Side-chain replacements in a nanobody designed against a Hymenobacter DinB family protein

The target is a DinB family protein from an unclassified Hymenobacter, possibly a single domain of it. The site consists of several helical segments and neighbouring loops, and the binder is a 123-residue nanobody.

Target sequence: MNHEKTIVDLILSQFEGKVQQTTAVFTALGAEAAQVPVAPDRNTVGYLLGHLVAVHDKLLEGLSLGERLHPEWDGLFLAPQQAGAAYPPYQELLAAWQQVNAALVAGFATLSVADWLTKHAYVSDADFAHEPHRNKLNLLLSRTGHLFHHGGQLALVKR

Starting nanobody: QVQLQESGGGLVQAGGSLRLSCTASGRTFSINAMGWFRQAPGKDREFVAAIDWDDGIVDNAGSVKGRFTISRDNAKNTVYLQMNSLKPEDTAVYYCAAGGGYAWDVEGSYNYWGQGTQVTVSS

Here is the predicted structure of the unmutated complex.
């Protein structure tokens, strides 16, 4: 039994399981919930879907798992929600959500345990020498926490 | 285990600018985001801005959008809040916060807090 591989696989399963749960929540809410804020003065369901697409798409780059699939959406969804902005339709965002996460999961299979402990794309070699915790596995853990956070917000949305 | 030190507060005339800094020390590996909250006299503490420590994604409260900019210097474990076009209603104690998650507009998401720095905007 390779204990390091078991630990990595447990972490991957948390991300993948939450992606599945979050996909089910967005599907159940549907396009009619797109303009519903998750709480007073907070982001809407539709914005959060686009935001999660953009964050997970950027994670492809951060983990060096291939080309960005929707880099054109960064200005819309990696910036604060903008009143009056022309956002893509909910169904398009949901399809992109599934596409981006499928690419991530396929990419995970290409990384060895050792690969997970190398620096992610957003940290310099100099910084990594002093902060070796800023590796690919830690980046995935932080994005898993981000997904759990928004998943919790979405779970409370009243229809 | 994380200590936060704010600086840069003070008195400024309306329309002016200030830049706040917050430096983190200690066990900083637990920081995934840093942000700013503020509390005016007699009001609840409110979210101002936050930034992701790795990829630099930001969020701002609507009340300061377009006027305040958050940025980071990872080498110095420091976050900055550039405050432009200041108004008397921006008068508050500004608190730096650091946390382990991405719930950056929620106080409970932040594990560590600074002592606060006073910003006073005179008319």
């Amino acid at each position: 039994m390779n204990h390091e591989k078991t630990i990595v696989d447990l972490i991957l399963s948390q991300f993948e399981g939450k992606v599945q749960q979050t996909t089910a929540v967005f599907t159940a809410l549907g396009a009619e919930a797109a303009q519903v804020p998750v709480a007073p003065d907070r982001n809407t369901v539709g914005y959060l879907l686009g935001h999660l697409v953009a964050v997970h798409d950027k994670l492809l780059e951060g983990l060096s798992l291939g080309e960005r699939l929707h880099p054109e959406w960064d200005g819309l969804f990696l910036a604060p929600q903008q009143a009056g902005a022309a956002y893509p339709p909910y169904q398009e965002l949901l399809a992109a959500w599934q596409q981006v996460n499928a690419a991530l999961v396929a990419g995970f299979a290409t990384l060895s345990v050792a690969d997970w402990l190398t620096k992610h794309a957003y940290v310099s070699d100099a910084d990594f020498a002093h902060e070796p915790h800023r590796n690919k596995l830690n980046l995935l853990l932080s994005r898993t926490g981000h997904l759990f956070h928004h998943g919790g917000q979405l779970a409370l949305v009243k229809r | 285990q994380v200590q936060l030190q704010e600086s840069g507060g003070g008195l400024v005339q309306a329309g002016g600018s200030l830049r706040l800094s917050c430096t983190a020390s200690g066990r900083t590996f637990s920081i995934n985001a840093m942000g700013w909250f503020r509390q005016a006299p007699g009001k609840d503490r409110e979210f101002v801005a936050a930034i992701d420590w790795d990829d630099g994604i930001v969020d701002n409260a609507g009340s300061v959008k377009g006027r305040f900019t958050i940025s980071r210097d990872n080498a110095k474990n420091t976050v900055y809040l550039q405050m432009n076009s200041l108004k008397p209603e921006d008068t508050a104690v500004y608190y730096c916060a650091a946390g382990g998650g991405y719930a950056w507009d929620v106080e409970g998401s932040y594990n560590y807090w600074g002592q606060g720095t006073q910003v006073t905007v005179s008319s």

The target's helices contribute polar residues such as H51, K58, S142, R143, H146, H149 and Q153, alongside nonpolar V55 and L139. Its loops contribute L78, A79, P80, Y122, H133 and R134, among others. Numbering is sequential along each chain and follows no antibody scheme; CDR1 to CDR3 are the nanobody's binding loops. All structures and binding outcomes here are computational predictions, not measurements. Each trial modifies the current lead, initially the starting nanobody.

1. D59V replaces a CDR2 aspartate that only grazes target P80. The variant outperforms the starting design in silico and becomes the current lead. V59 makes no stable contact, while binder W104 gains packing against target H146 and binder D105 loses its salt bridge to target R42. The benefit is probably indirect.

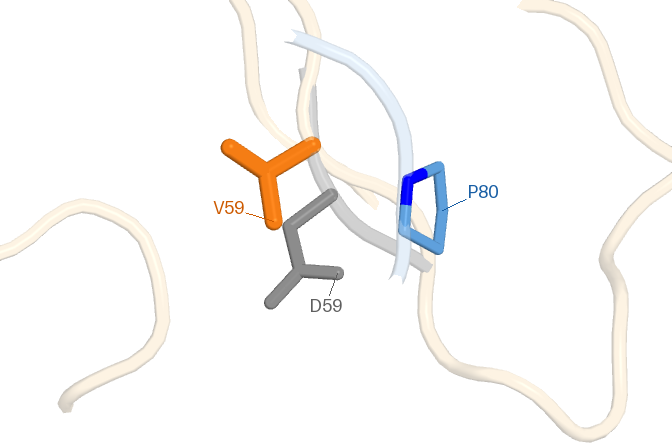
D59V beside target P80, with the old side chain in gray, the new one in orange and the target in blue. Each close-up shows one of several predicted models, with close polar atoms joined by dashes; only those that persist from model to model count as bonds in the text.

2. Y102N replaces a CDR3 tyrosine lying against target G145 and H146. Predicted binding is far weaker, and the variant is discarded. It cannot be placed reliably on the target, which suggests that a small amide is a poor substitute for the ring's broad packing surface.

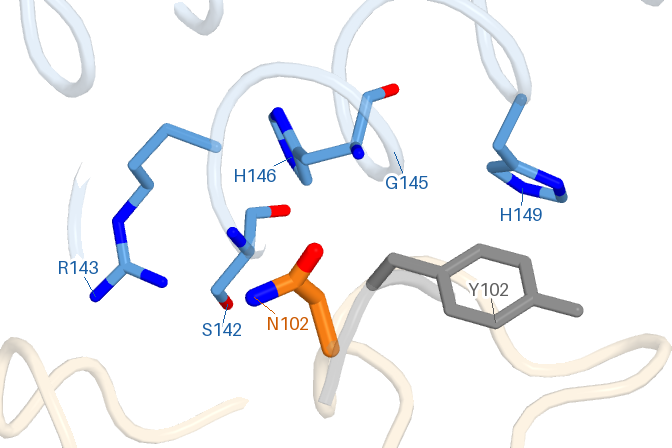
Y102N laid onto the earlier design's pose, near target S142, R143, G145, H146 and H149.

3. V58A+S109N changes a CDR2 valine that brushes target L78 and a CDR3 serine with no persistent contact. Predicted binding is stronger, and both replacements are kept. In a shifted pose, binder A58 has no stable contact, N109 rests on target H149, V59 meets target P80, and W53 forms a backbone hydrogen bond with target R134. The longer side chain at 109 may help, but neither replacement is tested alone.

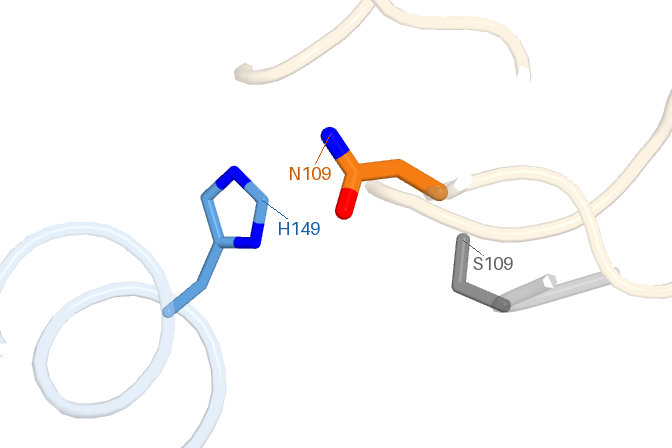
S109N and target H149.

4. F29K+I57L alters a CDR1 phenylalanine resting on target H133 and a CDR2 isoleucine resting on target K58. The pair greatly underperforms the current lead in silico and is dropped. No reliable pose emerges. Exchanging a ring for a positive charge near an arginine-bearing loop may be costly, as may the different branching of leucine.

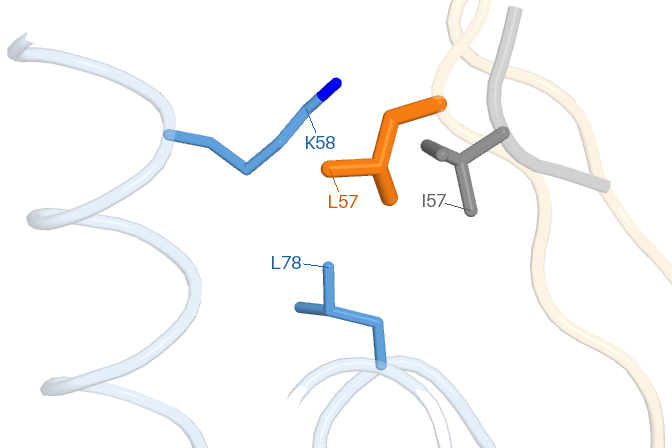
I57L with target K58 and L78.

5. D54E+Y102I+N109L spans CDR2 and CDR3. Beforehand, D54 lies against target H120 and L139, and N109 against target H149, while Y102 contacts target H51, V55, L78, R143 and H146. Predicted binding is much weaker, so the current lead stands. The pose shifts, and E54 gains a hydrogen bond to target H120 and a salt bridge to target R134. However, I102 packs only against target H149, which L109 scarcely reaches. Loss of the tyrosine's extensive packing plausibly outweighs the new polar contacts.

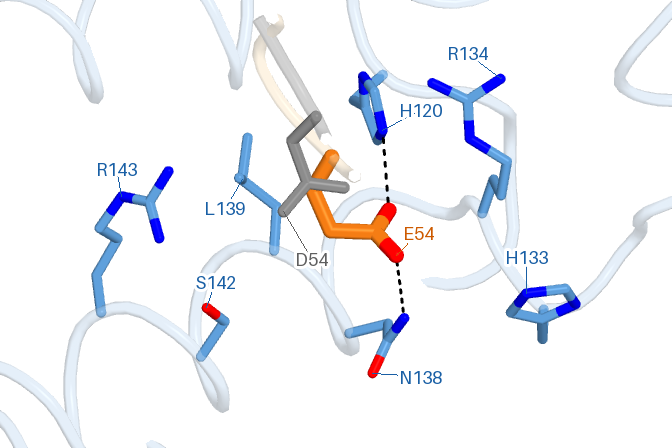
D54E among target residues including H120, R134, L139 and R143.

6. N111Q lengthens by one methylene a CDR3 side chain that has no regular contact with the target. The variant underperforms by a wide margin in silico and is set aside. No dependable pose is obtained, and the contacts do not explain why.

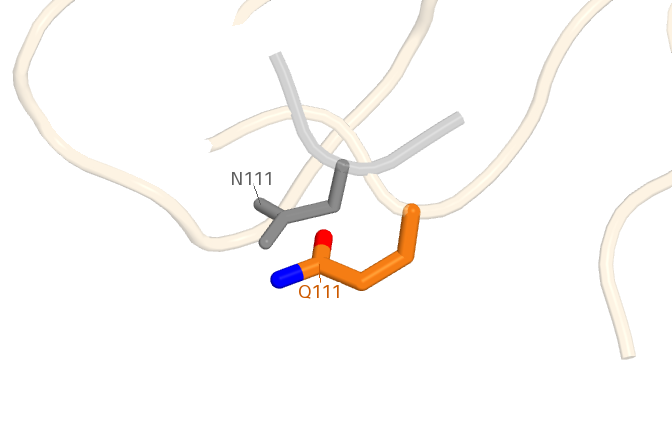
N111Q, with no target residue close enough to draw.

7. D54N+Y102P neutralises the aspartate beside target H120 and L139 and removes the tyrosine that packs around target H51 and shares a backbone hydrogen bond with it. Predicted binding is far weaker, and neither replacement is retained. The complex has no well-defined pose. Proline lacks both an aromatic ring and a backbone NH, a plausible cause, although the lost charge may also matter.

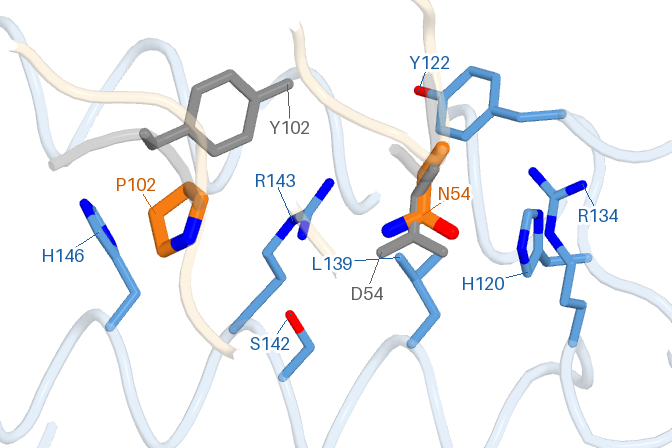
D54N+Y102P laid onto the earlier design's pose, near target H120, L139, R143 and H146.

8. D52E extends a CDR2 aspartate that forms a salt bridge with target R143. It underperforms in silico and is not adopted. E52 has no stable target contact despite keeping the charge, so the bridge appears to depend on side-chain length.

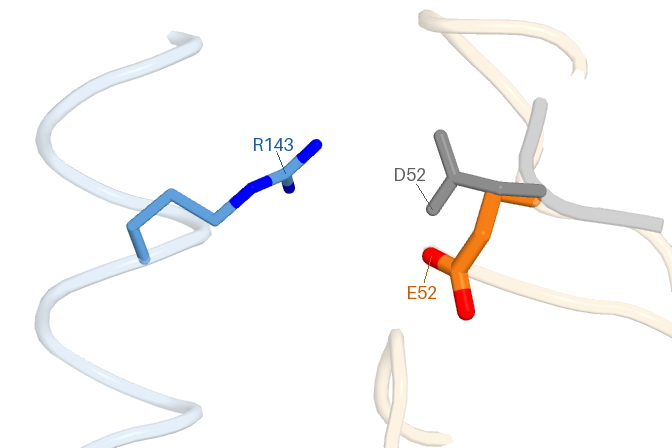
D52E and target R143.

9. D55L replaces a CDR2 aspartate that lies against target K58 and Y122 and pairs with target R143. Predicted binding is stronger, making this the current lead. The leucine packs against target V55 and K58, with a backbone hydrogen bond to the latter. Binder D54 gains a hydrogen bond to target S142, and binder I31 a backbone one to target R134. These contacts may compensate for the salt bridges lost at binder positions 52 and 55.

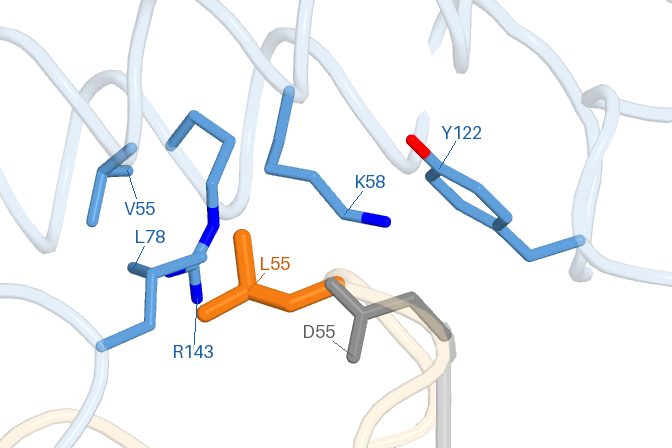
D55L with target V55, K58, L78, Y122 and R143.

10. In D54S+V59I+N109L, the outgoing aspartate packs against target L139, hydrogen-bonds to target S142 and forms a salt bridge with target R143. V59 only skims target L78 and A79, as N109 does target H149. The combination underperforms severely in silico and is rejected. No trustworthy pose remains. Losing the well-connected aspartate is a likely cause, though its effect is not isolated.

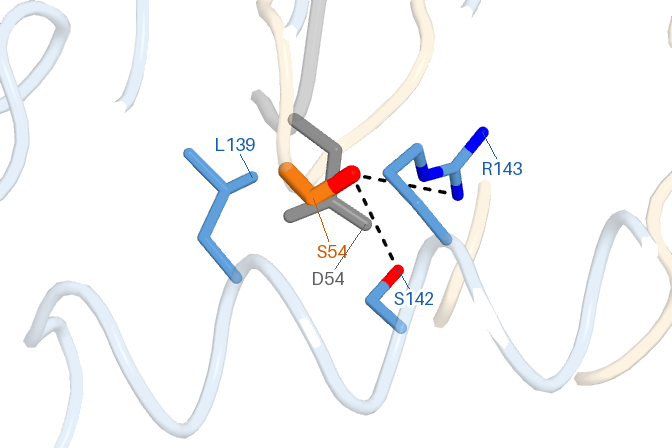
D54S beside target L139, S142 and R143.

11. F29Y+V106E changes the CDR1 ring on target H133 and a CDR3 valine in marginal contact with target R42. The pair outperforms the current lead in silico and is carried forward. Y29 preserves the packing on target H133, and E106 hydrogen-bonds to target H149 and Q153. A carboxylate suits these potential donors and may explain the gain, although the tyrosine could contribute.

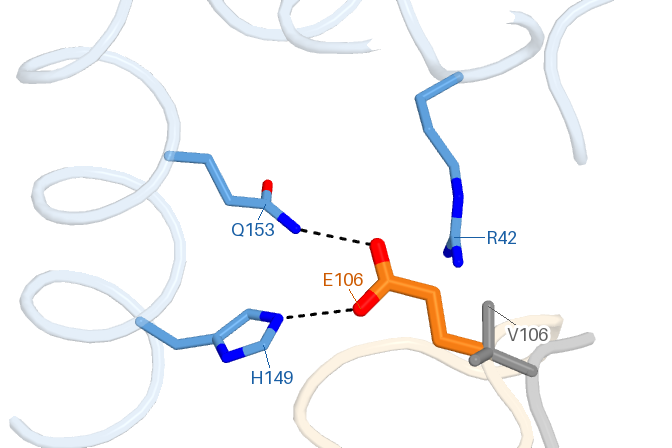
V106E with target R42, H149 and Q153.

12. V59G removes a CDR2 side chain that now rests on target P80. Predicted binding is weaker, and the valine stays. Glycine hardly reaches the proline, and binder D54 and W104 lose packing against target R143 and H51, respectively. Reduced packing or greater flexibility may be responsible in this background.

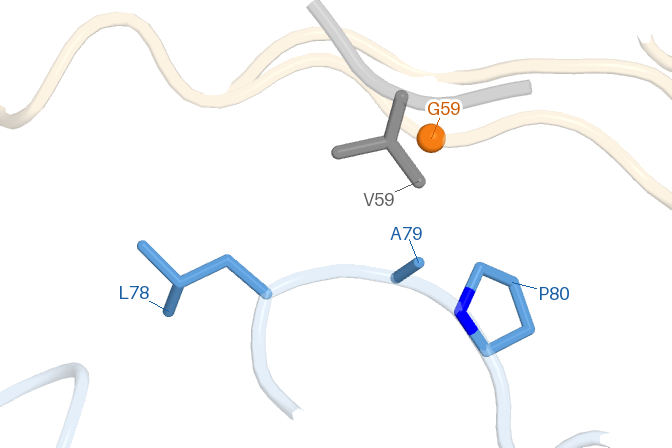
V59G near target L78, A79 and P80.

13. W53G+D105G removes a CDR2 tryptophan lying against target R134 and a CDR3 aspartate at the edge of target P80. The variant underperforms in silico, leaving the current lead in place. G53 makes a backbone hydrogen bond with target R134, G105 has no stable contact, and binder E106 loses its bond to target H149. The backbone bond may not make up for the missing ring and two looser loops.

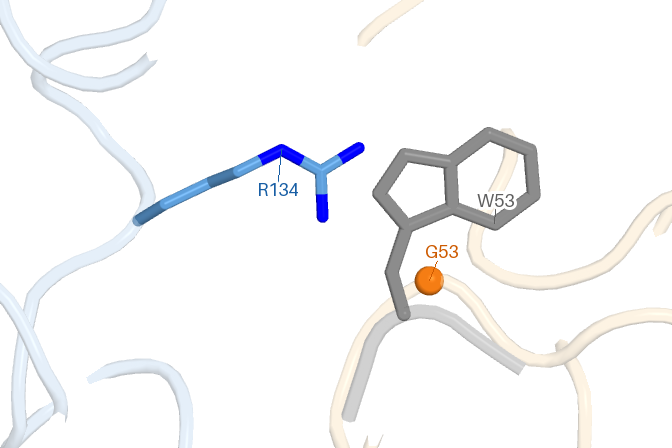
W53G and target R134.

14. L55D restores aspartate where leucine contacts target V55 and K58. Predicted binding is essentially unchanged, and the current lead keeps leucine. In the variant, D55 packs against target K58 and Y122, and both binder D52 and D55 regain salt bridges to target R143. Charge pairing and nonpolar packing seem to be comparable alternatives here.

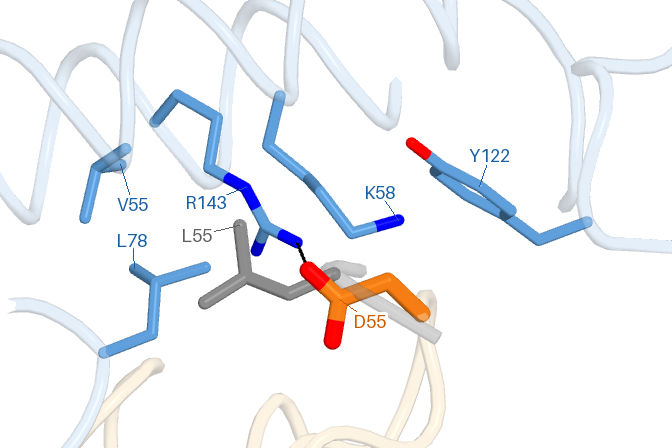
L55D among target V55, K58, L78, Y122 and R143.

15. L55D+V59G+N111Q changes the leucine on target V55 and K58, the valine on target P80, and an asparagine without a stable contact. Together they outperform the current lead in silico, and all three are kept. The pose shifts: binder D52 and D55 pair with target R143, N32 hydrogen-bonds to target S142, and I57 packs against target K58. G59 only grazes target P80, and Q111 has no lasting contact. Individually, in earlier trials, these replacements are neutral, unfavorable and very unfavorable, so their joint benefit probably depends on the sequence context and altered pose.

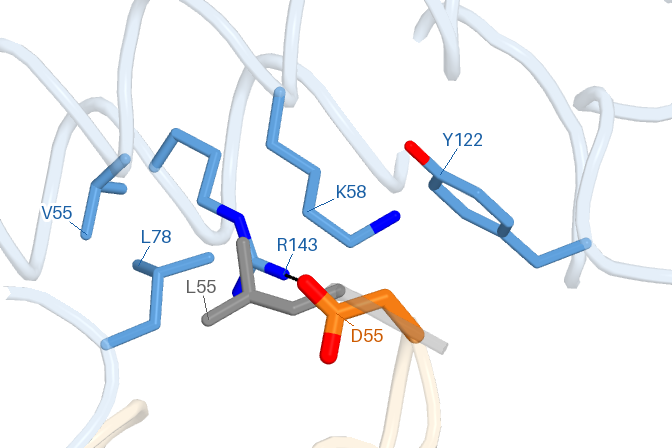
L55D shown with target V55, K58, L78, Y122 and R143.

16. E106L+N109D replaces two CDR3 residues, a glutamate hydrogen-bonded to target N43, H149 and Q153 and an asparagine resting on target H149. Predicted binding is far weaker, and the pair is dropped. L106 packs against target R42, while D109 keeps the contact with target H149 and adds a hydrogen bond. Leucine cannot sustain the glutamate's polar network, which is the likelier source of the loss.

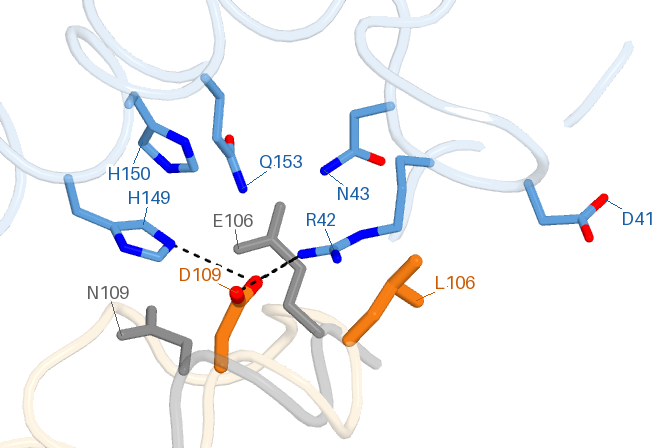
E106L+N109D near target residues including R42, N43, H149 and Q153.

17. D52E is tried in the new background, where the aspartate again pairs with target R143. It greatly underperforms in silico and is not kept. E52 makes no stable contact, binder D54 also loses its bridge to the arginine, and binder N32 loses its bond to target S142. The extra methylene appears to disturb a closely fitted network.

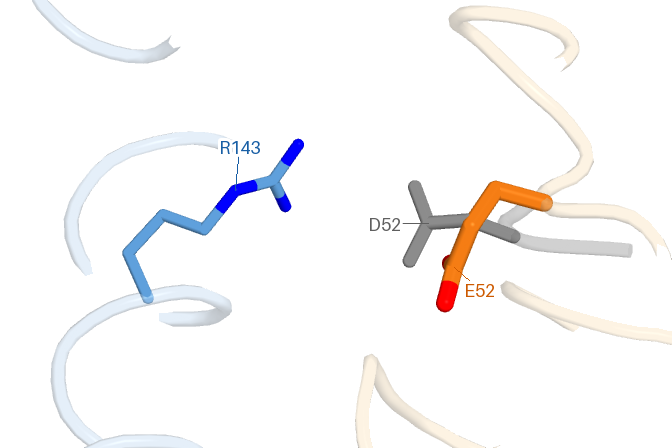
D52E beside target R143.

18. Y29S+D54S+W104F shrinks the tyrosine on target H133, the aspartate engaging target L139, S142 and R143, and the CDR3 tryptophan on target A79 and P80. Predicted binding is much weaker, and the current lead is retained. In a shifted pose, S29 has no stable contact, S54 only hydrogen-bonds to target R143, and F104 lies against target L78 and A79. The missing ring at 29 and charge at 54 may both contribute.

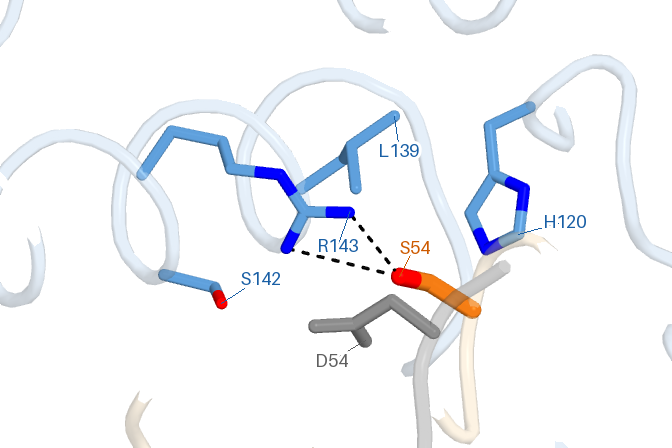
D54S with target H120, L139, S142 and R143.

The best design overall comes from trial 15. It differs from the start by F29Y+V58A+D59G+V106E+S109N+N111Q, its predicted binding is far stronger, and its interface is modelled with confidence.

Final nanobody: QVQLQESGGGLVQAGGSLRLSCTASGRTYSINAMGWFRQAPGKDREFVAAIDWDDGIAGNAGSVKGRFTISRDNAKNTVYLQMNSLKPEDTAVYYCAAGGGYAWDEEGNYQYWGQGTQVTVSS

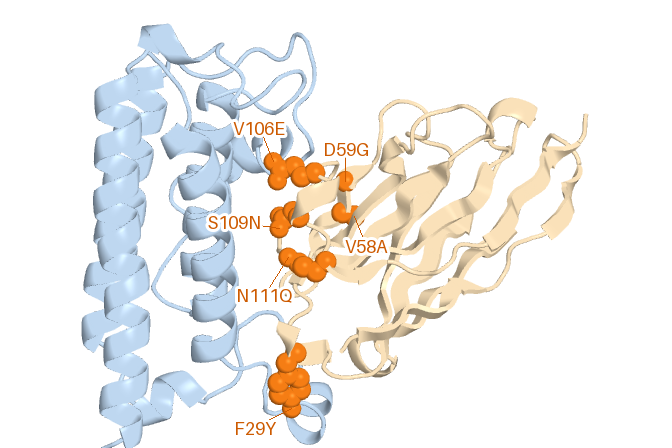
The whole final complex, with the target in pale blue, the binder in pale orange and side chains that differ from the start as orange spheres.

The predictions favor a binder that surrounds target R143 with short acidic side chains, supplied by D52, D54 and D55 of CDR2. The evidence is clearest at binder position 52, where glutamate weakens predicted binding in both backgrounds. Position 55 also accepts leucine, which packs against target V55 and K58. In CDR3, the favored polar residues are E106, accepting hydrogen bonds from target N43, H149 and Q153, and N109, resting on the same histidine.

Larger side chains provide the modelled packing: binder Y102 against target H51, V55, L78 and R143, W104 against target A79 and P80, I57 against target K58 and L78, and an aromatic residue at 29 against target H133. The predictions argue against lengthening binder D52 or removing the ring at 102. They also discourage replacing D54, removing the ring at 29 or returning 106 to a nonpolar residue, although that evidence comes only from combined replacements. Binder positions 59 and 111 follow no simple rule and are best evaluated together with the surrounding sequence.